Q: What surface of the target does this nanobody cover? The target is an SCP2 domain-containing protein from a Euryarchaeota archaeon.

Target sequence: MSKMFTEEWFHSFCEMINGDKRYNSNGKGWLWDVDFVIRGDENSNAIKPGLNVRARLKLRDGRCEGVELVKREMERRDGYVIEGKASTWEGVIEGRMTIINAILKGDLSVTGNMRKLTEYILAANDLVRIARMVK

Starting nanobody: QVQLVESGGGLVRPGGSLRLSCAASGSIFSRLALGWYRQAPGKQRELVARIGFTGVIEYADSVKGRFTISRDNAKNAVYLQMNSLKPEDTAVYYCNAINYLYGGQQYWGQGTQVTVSS

Predicted starting complex, target first:
């Protein structure tokens, strides 16, 4: 079992995305990288305060083409960034809150085109479901 | 880094069977998604089957029920058992490996010819 938010965890996550028929369908038409930014905090089981993880997933047309852990913030291109505390991300993945509610309440912040993102909420829910199953 | 060598191609009659093998070099085999693609003359290369390092398997609709992909991490090998072969399966078959890390890296073998003909 890989520890959540590690390189190995994201590696498995990307492969599991490709094997998920619901995401393969609901993610069709999506053409932008998504950066998941996880800021370590005192309430996290996975990432402690002072540590940060930024994972750039190359999501394209219902598939994950690759993942890269970015060591430092880079200039944003035509992609999306979703950022929040590790304990918030854990709550979303474990099902204690939905990703859309976390975004609407400001617990997860989004950089990018919100109208486009909301069109793909089913795909986002699929990604959360897949993330919950990563071992 | 990763080198892939296919074997097992050849000429077979319709309805026959072939088993393709792909030997991989390198220490990261167990971290790769492995697959077979094919390309017929004048057509685009297409996915035939893929087997991930987590156990996820995909097949093209045209081969479901006839082809079986498998992997052996101890031997650094991936296999494609092809049964009930049809003339439409005639193509060069390529072994492919994907490392999803570092933004995605793909590796390709040189290909092996499969010809299904009377």

A: It covers one face of a helix and the neighboring strands. The binder's CDR2 lies against target H11, S12, E15 and G19 on the helix, while CDR3 touches the helix and pairs its backbone with target V67 on a strand. Every structure and binding effect described here is computed rather than measured. Each step starts from the incumbent, the best design so far, and is compared with it.

Q: After R50->L, N99->D, Y102->V and G104->R, how well does the nanobody bind?

A: Probably far less well than before. Binder R50 sits near the like charge of target R63, Y102 pairs with the target's V67 backbone, and N99 and G104 only graze the surface. The variant has no reliable pose, so no single replacement can be blamed, and all are dropped.

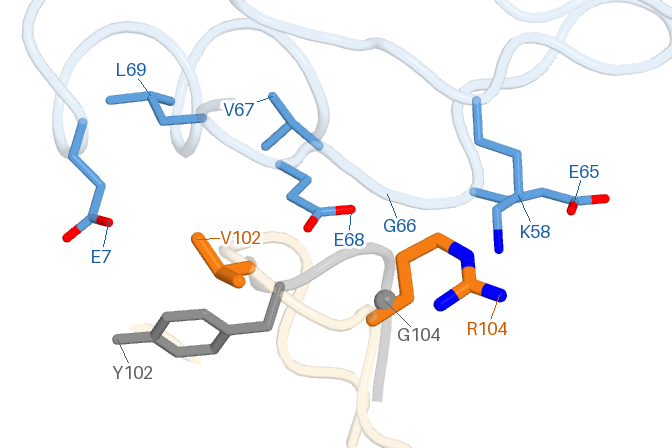
G104->R and Y102->V overlaid on the earlier pose near target E7, E65 and V67, with old side chains gray, new ones orange and target residues blue. In every panel, a dashed line is a polar contact in that particular model; only those that persist from model to model count as bonds in the text.

Q: Does it bind better with G103->K?

A: No, it is predicted to bind far worse, and glycine stays. This CDR3 residue makes backbone hydrogen bonds to target K58 and V67, whereas the lysine variant cannot be placed with confidence. Those bonds may require a loop shape that glycine adopts easily and lysine does not.

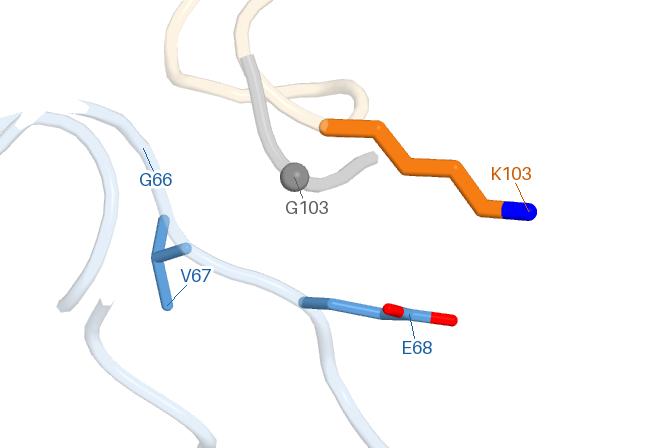
G103->K overlaid on the earlier pose, beside target G66, V67 and E68.

Q: What is the binding outcome of N99->Y?

A: A predicted improvement, making this the incumbent. The CDR3 asparagine only brushes target H11, while tyrosine rests against it. A broad aromatic ring plausibly covers the histidine better than a short amide can.

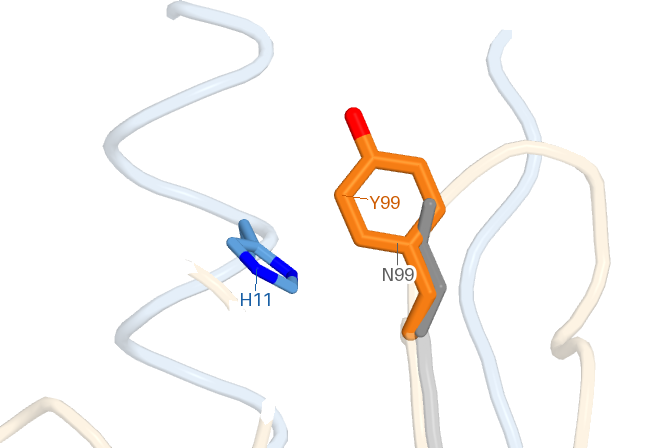
N99->Y beside target H11.

Q: Following R31->I, how does the binder compare with the incumbent?

A: It binds worse in the prediction, so arginine stays. Both versions of this CDR1 residue make a backbone hydrogen bond to target H11, so the contacts do not explain the loss. A long, positive side chain may suit the position better than a branched, nonpolar one.

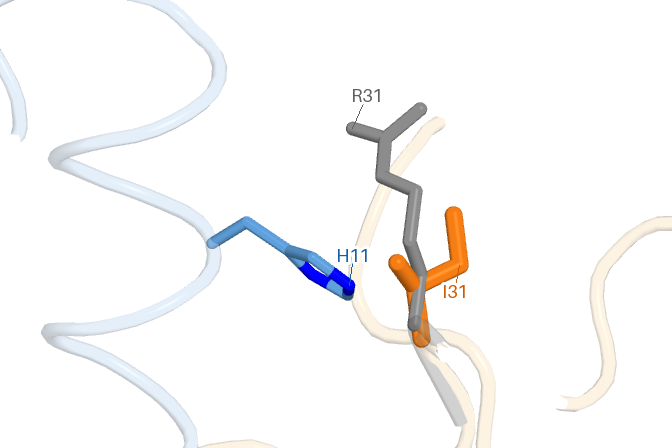
R31->I beside target H11.

Q: How well does it bind after I98->R?

A: Probably much less well, and the replacement is discarded. Binder I98 has no lasting contact with the target, yet arginine leaves the complex without a dependable pose. The isoleucine may help hold CDR3 in shape from its base.

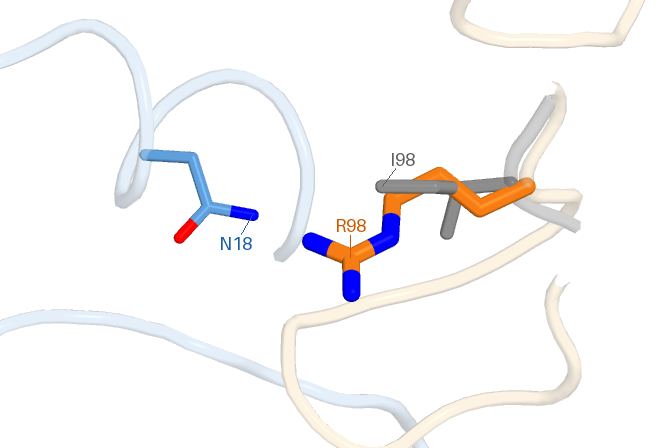
I98->R overlaid on the earlier pose, with target N18.

Q: Is binding better with R50->F, F53->V, G55->N and E58->L?

A: No, it is predicted to be about the same, and the incumbent stands. Binder F50 lies against target N18 and G19, removing a like-charge pairing. L58 gives up the salt bridge to target R63 and touches G19, K21 and N24. V53 keeps the backbone bond to target E15 but loses the ring's packing, and N55 loses glycine's faint contact.

Elsewhere, binder L47, D61 and Q106 gain contacts with target R63, K21 and E65 respectively, while binder R31 and Y99 lose theirs with H11, and T54 its packing with S12. Gains and losses appear to cancel.

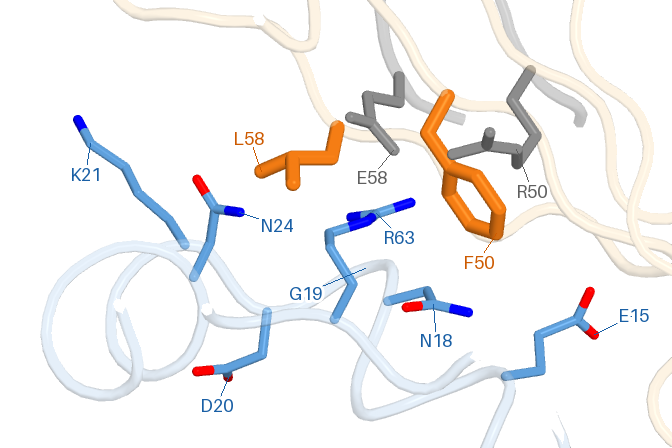
E58->L and R50->F with target N18, G19, K21, N24 and R63.

Q: What does L101->N do to binding?

A: It brings a large predicted reduction, so leucine stays. This CDR3 side chain lies against target E7 and H11, and with asparagine no trustworthy pose emerges. A shorter, polar group is probably a poor substitute for nonpolar packing against the helix.

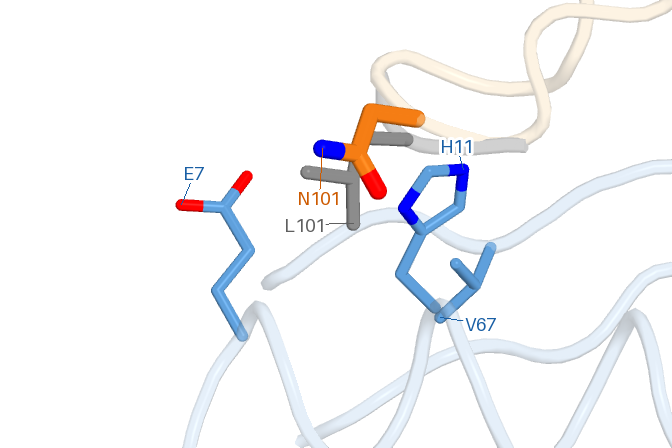
L101->N with target E7, H11 and V67.

Q: Following F53->H, T54->I, L101->M and Y102->R, how does it compare with the incumbent?

A: It is expected to bind far worse, and none is kept. In the incumbent, F53, T54 and L101 all press on the target helix, T54 hydrogen-bonds to target E15, and Y102 pairs with the strand. The variant's pose is uncertain, and the effects cannot be separated.

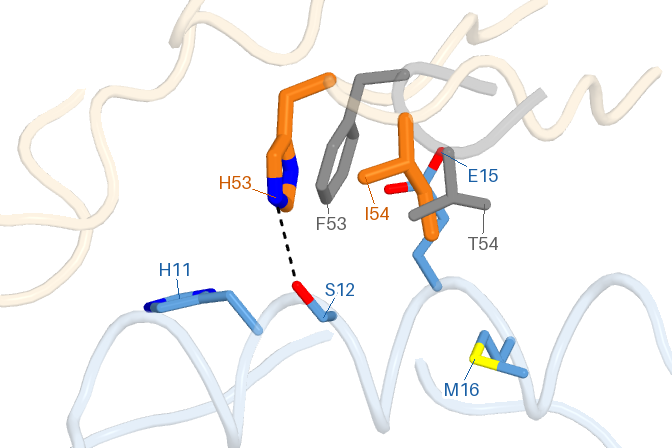
F53->H and T54->I with target H11, S12, E15 and M16.

Q: After F53->H, Y99->D, L101->M and Y102->R, how well does it bind?

A: Probably far less well, so the incumbent is unchanged. The binder loses the Y99 ring that covers target H11, and again has no reliable pose. Three replacements recur from the previous step, which raises suspicion about them without isolating any.

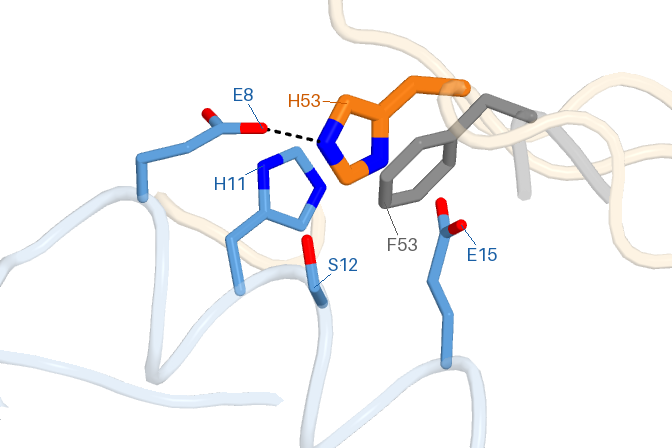
F53->H with target E8, H11, S12 and E15.

Q: Does it bind better with G104->D?

A: No, the prediction is far worse, and glycine stays. Binder G104 skims target E65, G66 and V67, whereas aspartate presses its negative charge against E65. Binder Y102 gains a hydrogen bond to target E7, but G103 loses its backbone bonds to target K58 and V67. Added bulk and repulsion may both disturb the strand pairing.

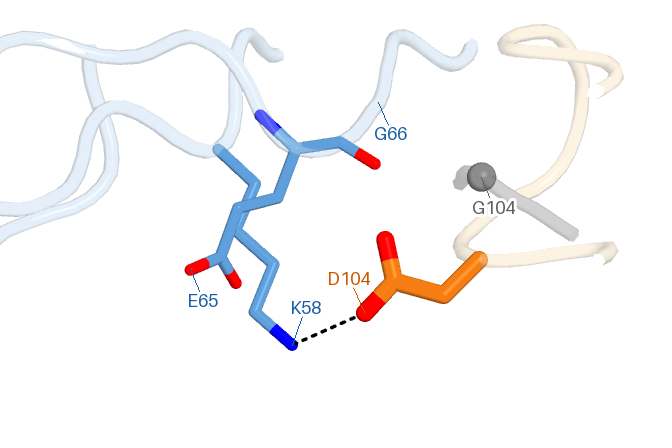
G104->D with target K58, E65 and G66.

Q: What is the outcome of A33->N?

A: A large reduction in predicted binding, so alanine remains. This CDR1 residue only just reaches target E15, and the asparagine variant has no well-defined placement. There may be too little room for a larger side chain.

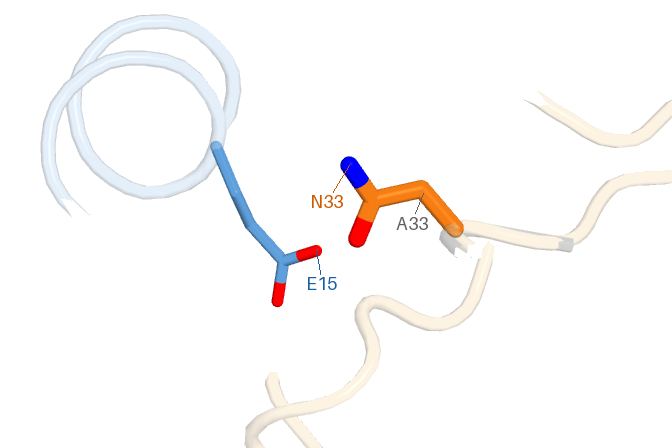
A33->N overlaid on the earlier pose, beside target E15.

Q: Following R31->K, T54->L, E58->Q and L101->M, how does the binder compare?

A: It is predicted to bind better than the incumbent, and all four carry forward. Binder K31 keeps the backbone bond to target H11. L54 gives up threonine's side-chain bond to target E15 but extends its packing to M16. Q58 trades a salt bridge for hydrogen bonds to target N24, R63 and the N18 backbone.

Binder M101 still touches target E7 and H11 and now reaches F10, V67 and L69, while binder Y102 gains a hydrogen bond to E7. Flexible methionine seems suited to this nonpolar patch between helix and strand, but it also appears in two losing combinations and cannot take the credit alone.

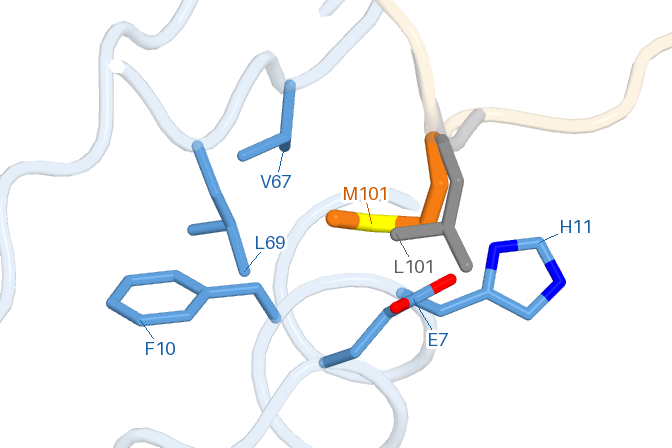
L101->M with target E7, F10, H11, V67 and L69.

Q: How well does it bind after V56->A?

A: Probably better than before, and this becomes the incumbent. The CDR2 valine rests on target G19, which alanine hardly reaches. Binder R50 gains a salt bridge to target E15, although L54 loses its backbone bond to that residue and Q58 its bond to the target's N18 backbone. The smaller side chain may let the loop settle so that the opposite charges meet.

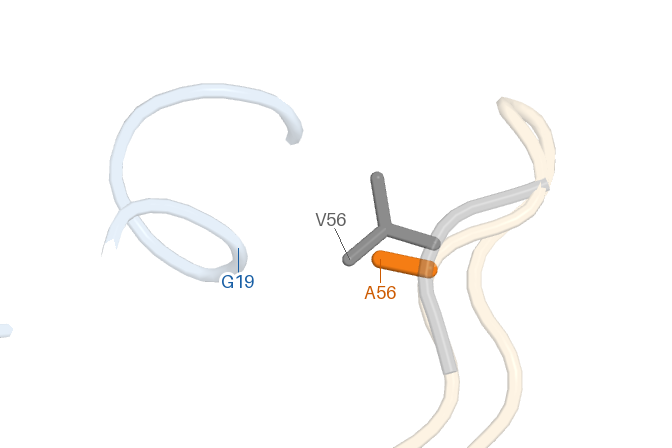
V56->A beside target G19.

Q: Is binding better with G104->T?

A: No, it is computed to be far worse, and glycine is retained. Threonine turns a glancing contact into packing against target E65 and a hydrogen bond to its backbone, and binder Y102 gains packing with target E7. These gains do not explain the result. Since neutral threonine and charged aspartate both lose, glycine's small size or backbone freedom probably matters.

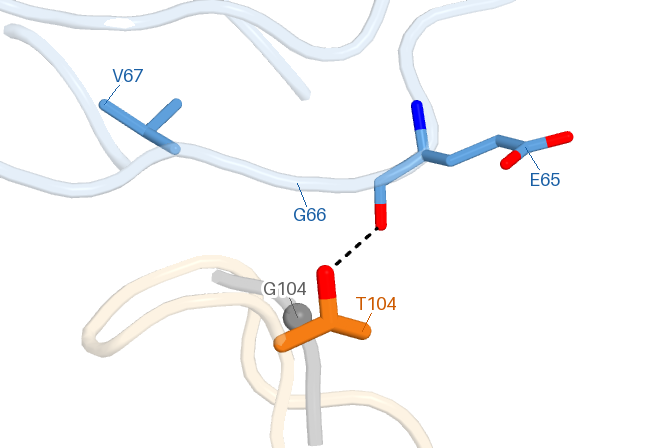
G104->T with target E65, G66 and V67.

Q: What is the binding outcome of A33->V?

A: A large predicted reduction, so alanine stays. Valine, like alanine, only grazes target E15, but binder F53 loses its backbone bond to that residue. With both polar asparagine and nonpolar valine faring badly, size is the likelier problem.

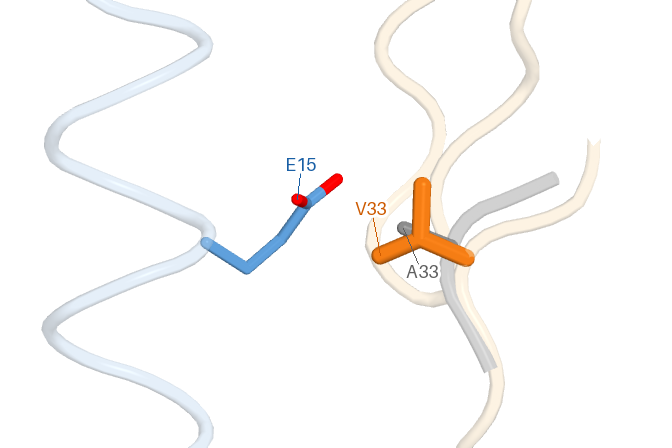
A33->V beside target E15.

Q: Which design is best overall?

A: The one carrying R31->K, T54->L, V56->A, E58->Q, N99->Y and L101->M. It is predicted to bind far better than the start, with a confidently modelled interface.

Its sequence: QVQLVESGGGLVRPGGSLRLSCAASGSIFSKLALGWYRQAPGKQRELVARIGFLGAIQYADSVKGRFTISRDNAKNAVYLQMNSLKPEDTAVYYCNAIYYMYGGQQYWGQGTQVTVSS

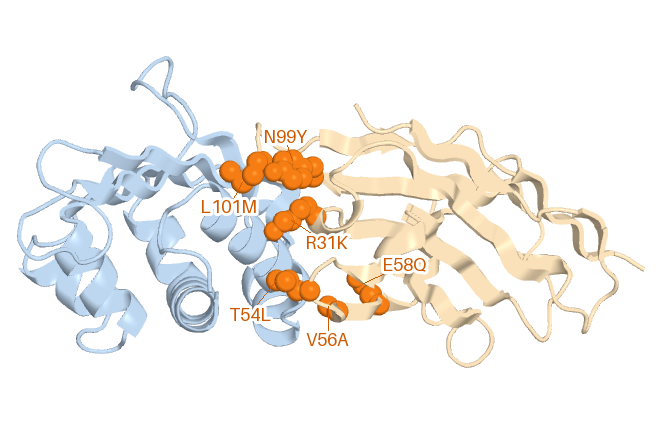
The whole final complex, with the target pale blue, the binder pale orange and side chains that differ from the start as orange spheres.

Q: What does this target want from a binder?

A: The predictions favor a CDR3 that holds helix and strand together. Aromatic Y99 and Y100 cover target H11, and flexible, nonpolar M101 reaches target F10, V67 and L69. The backbones of binder Y100, Y102 and G103 pair with target V67. Y100 also hydrogen-bonds to target E15 and N18, though no step tests it.

In CDR2, they favor nonpolar F53 and L54 against the helix and a small residue at 56, with R50 pairing with target E15. Positions 50, 53, 54 and 58 change only in groups, so their preferences are less certain. In CDR1, the favored designs keep a long, positive residue at 31.

The predictions argue against enlarging binder A33, G103 or G104, or putting isoleucine at 31, arginine at 98 or asparagine at 101. They favor broader packing on the helix while the small residues around it stay small.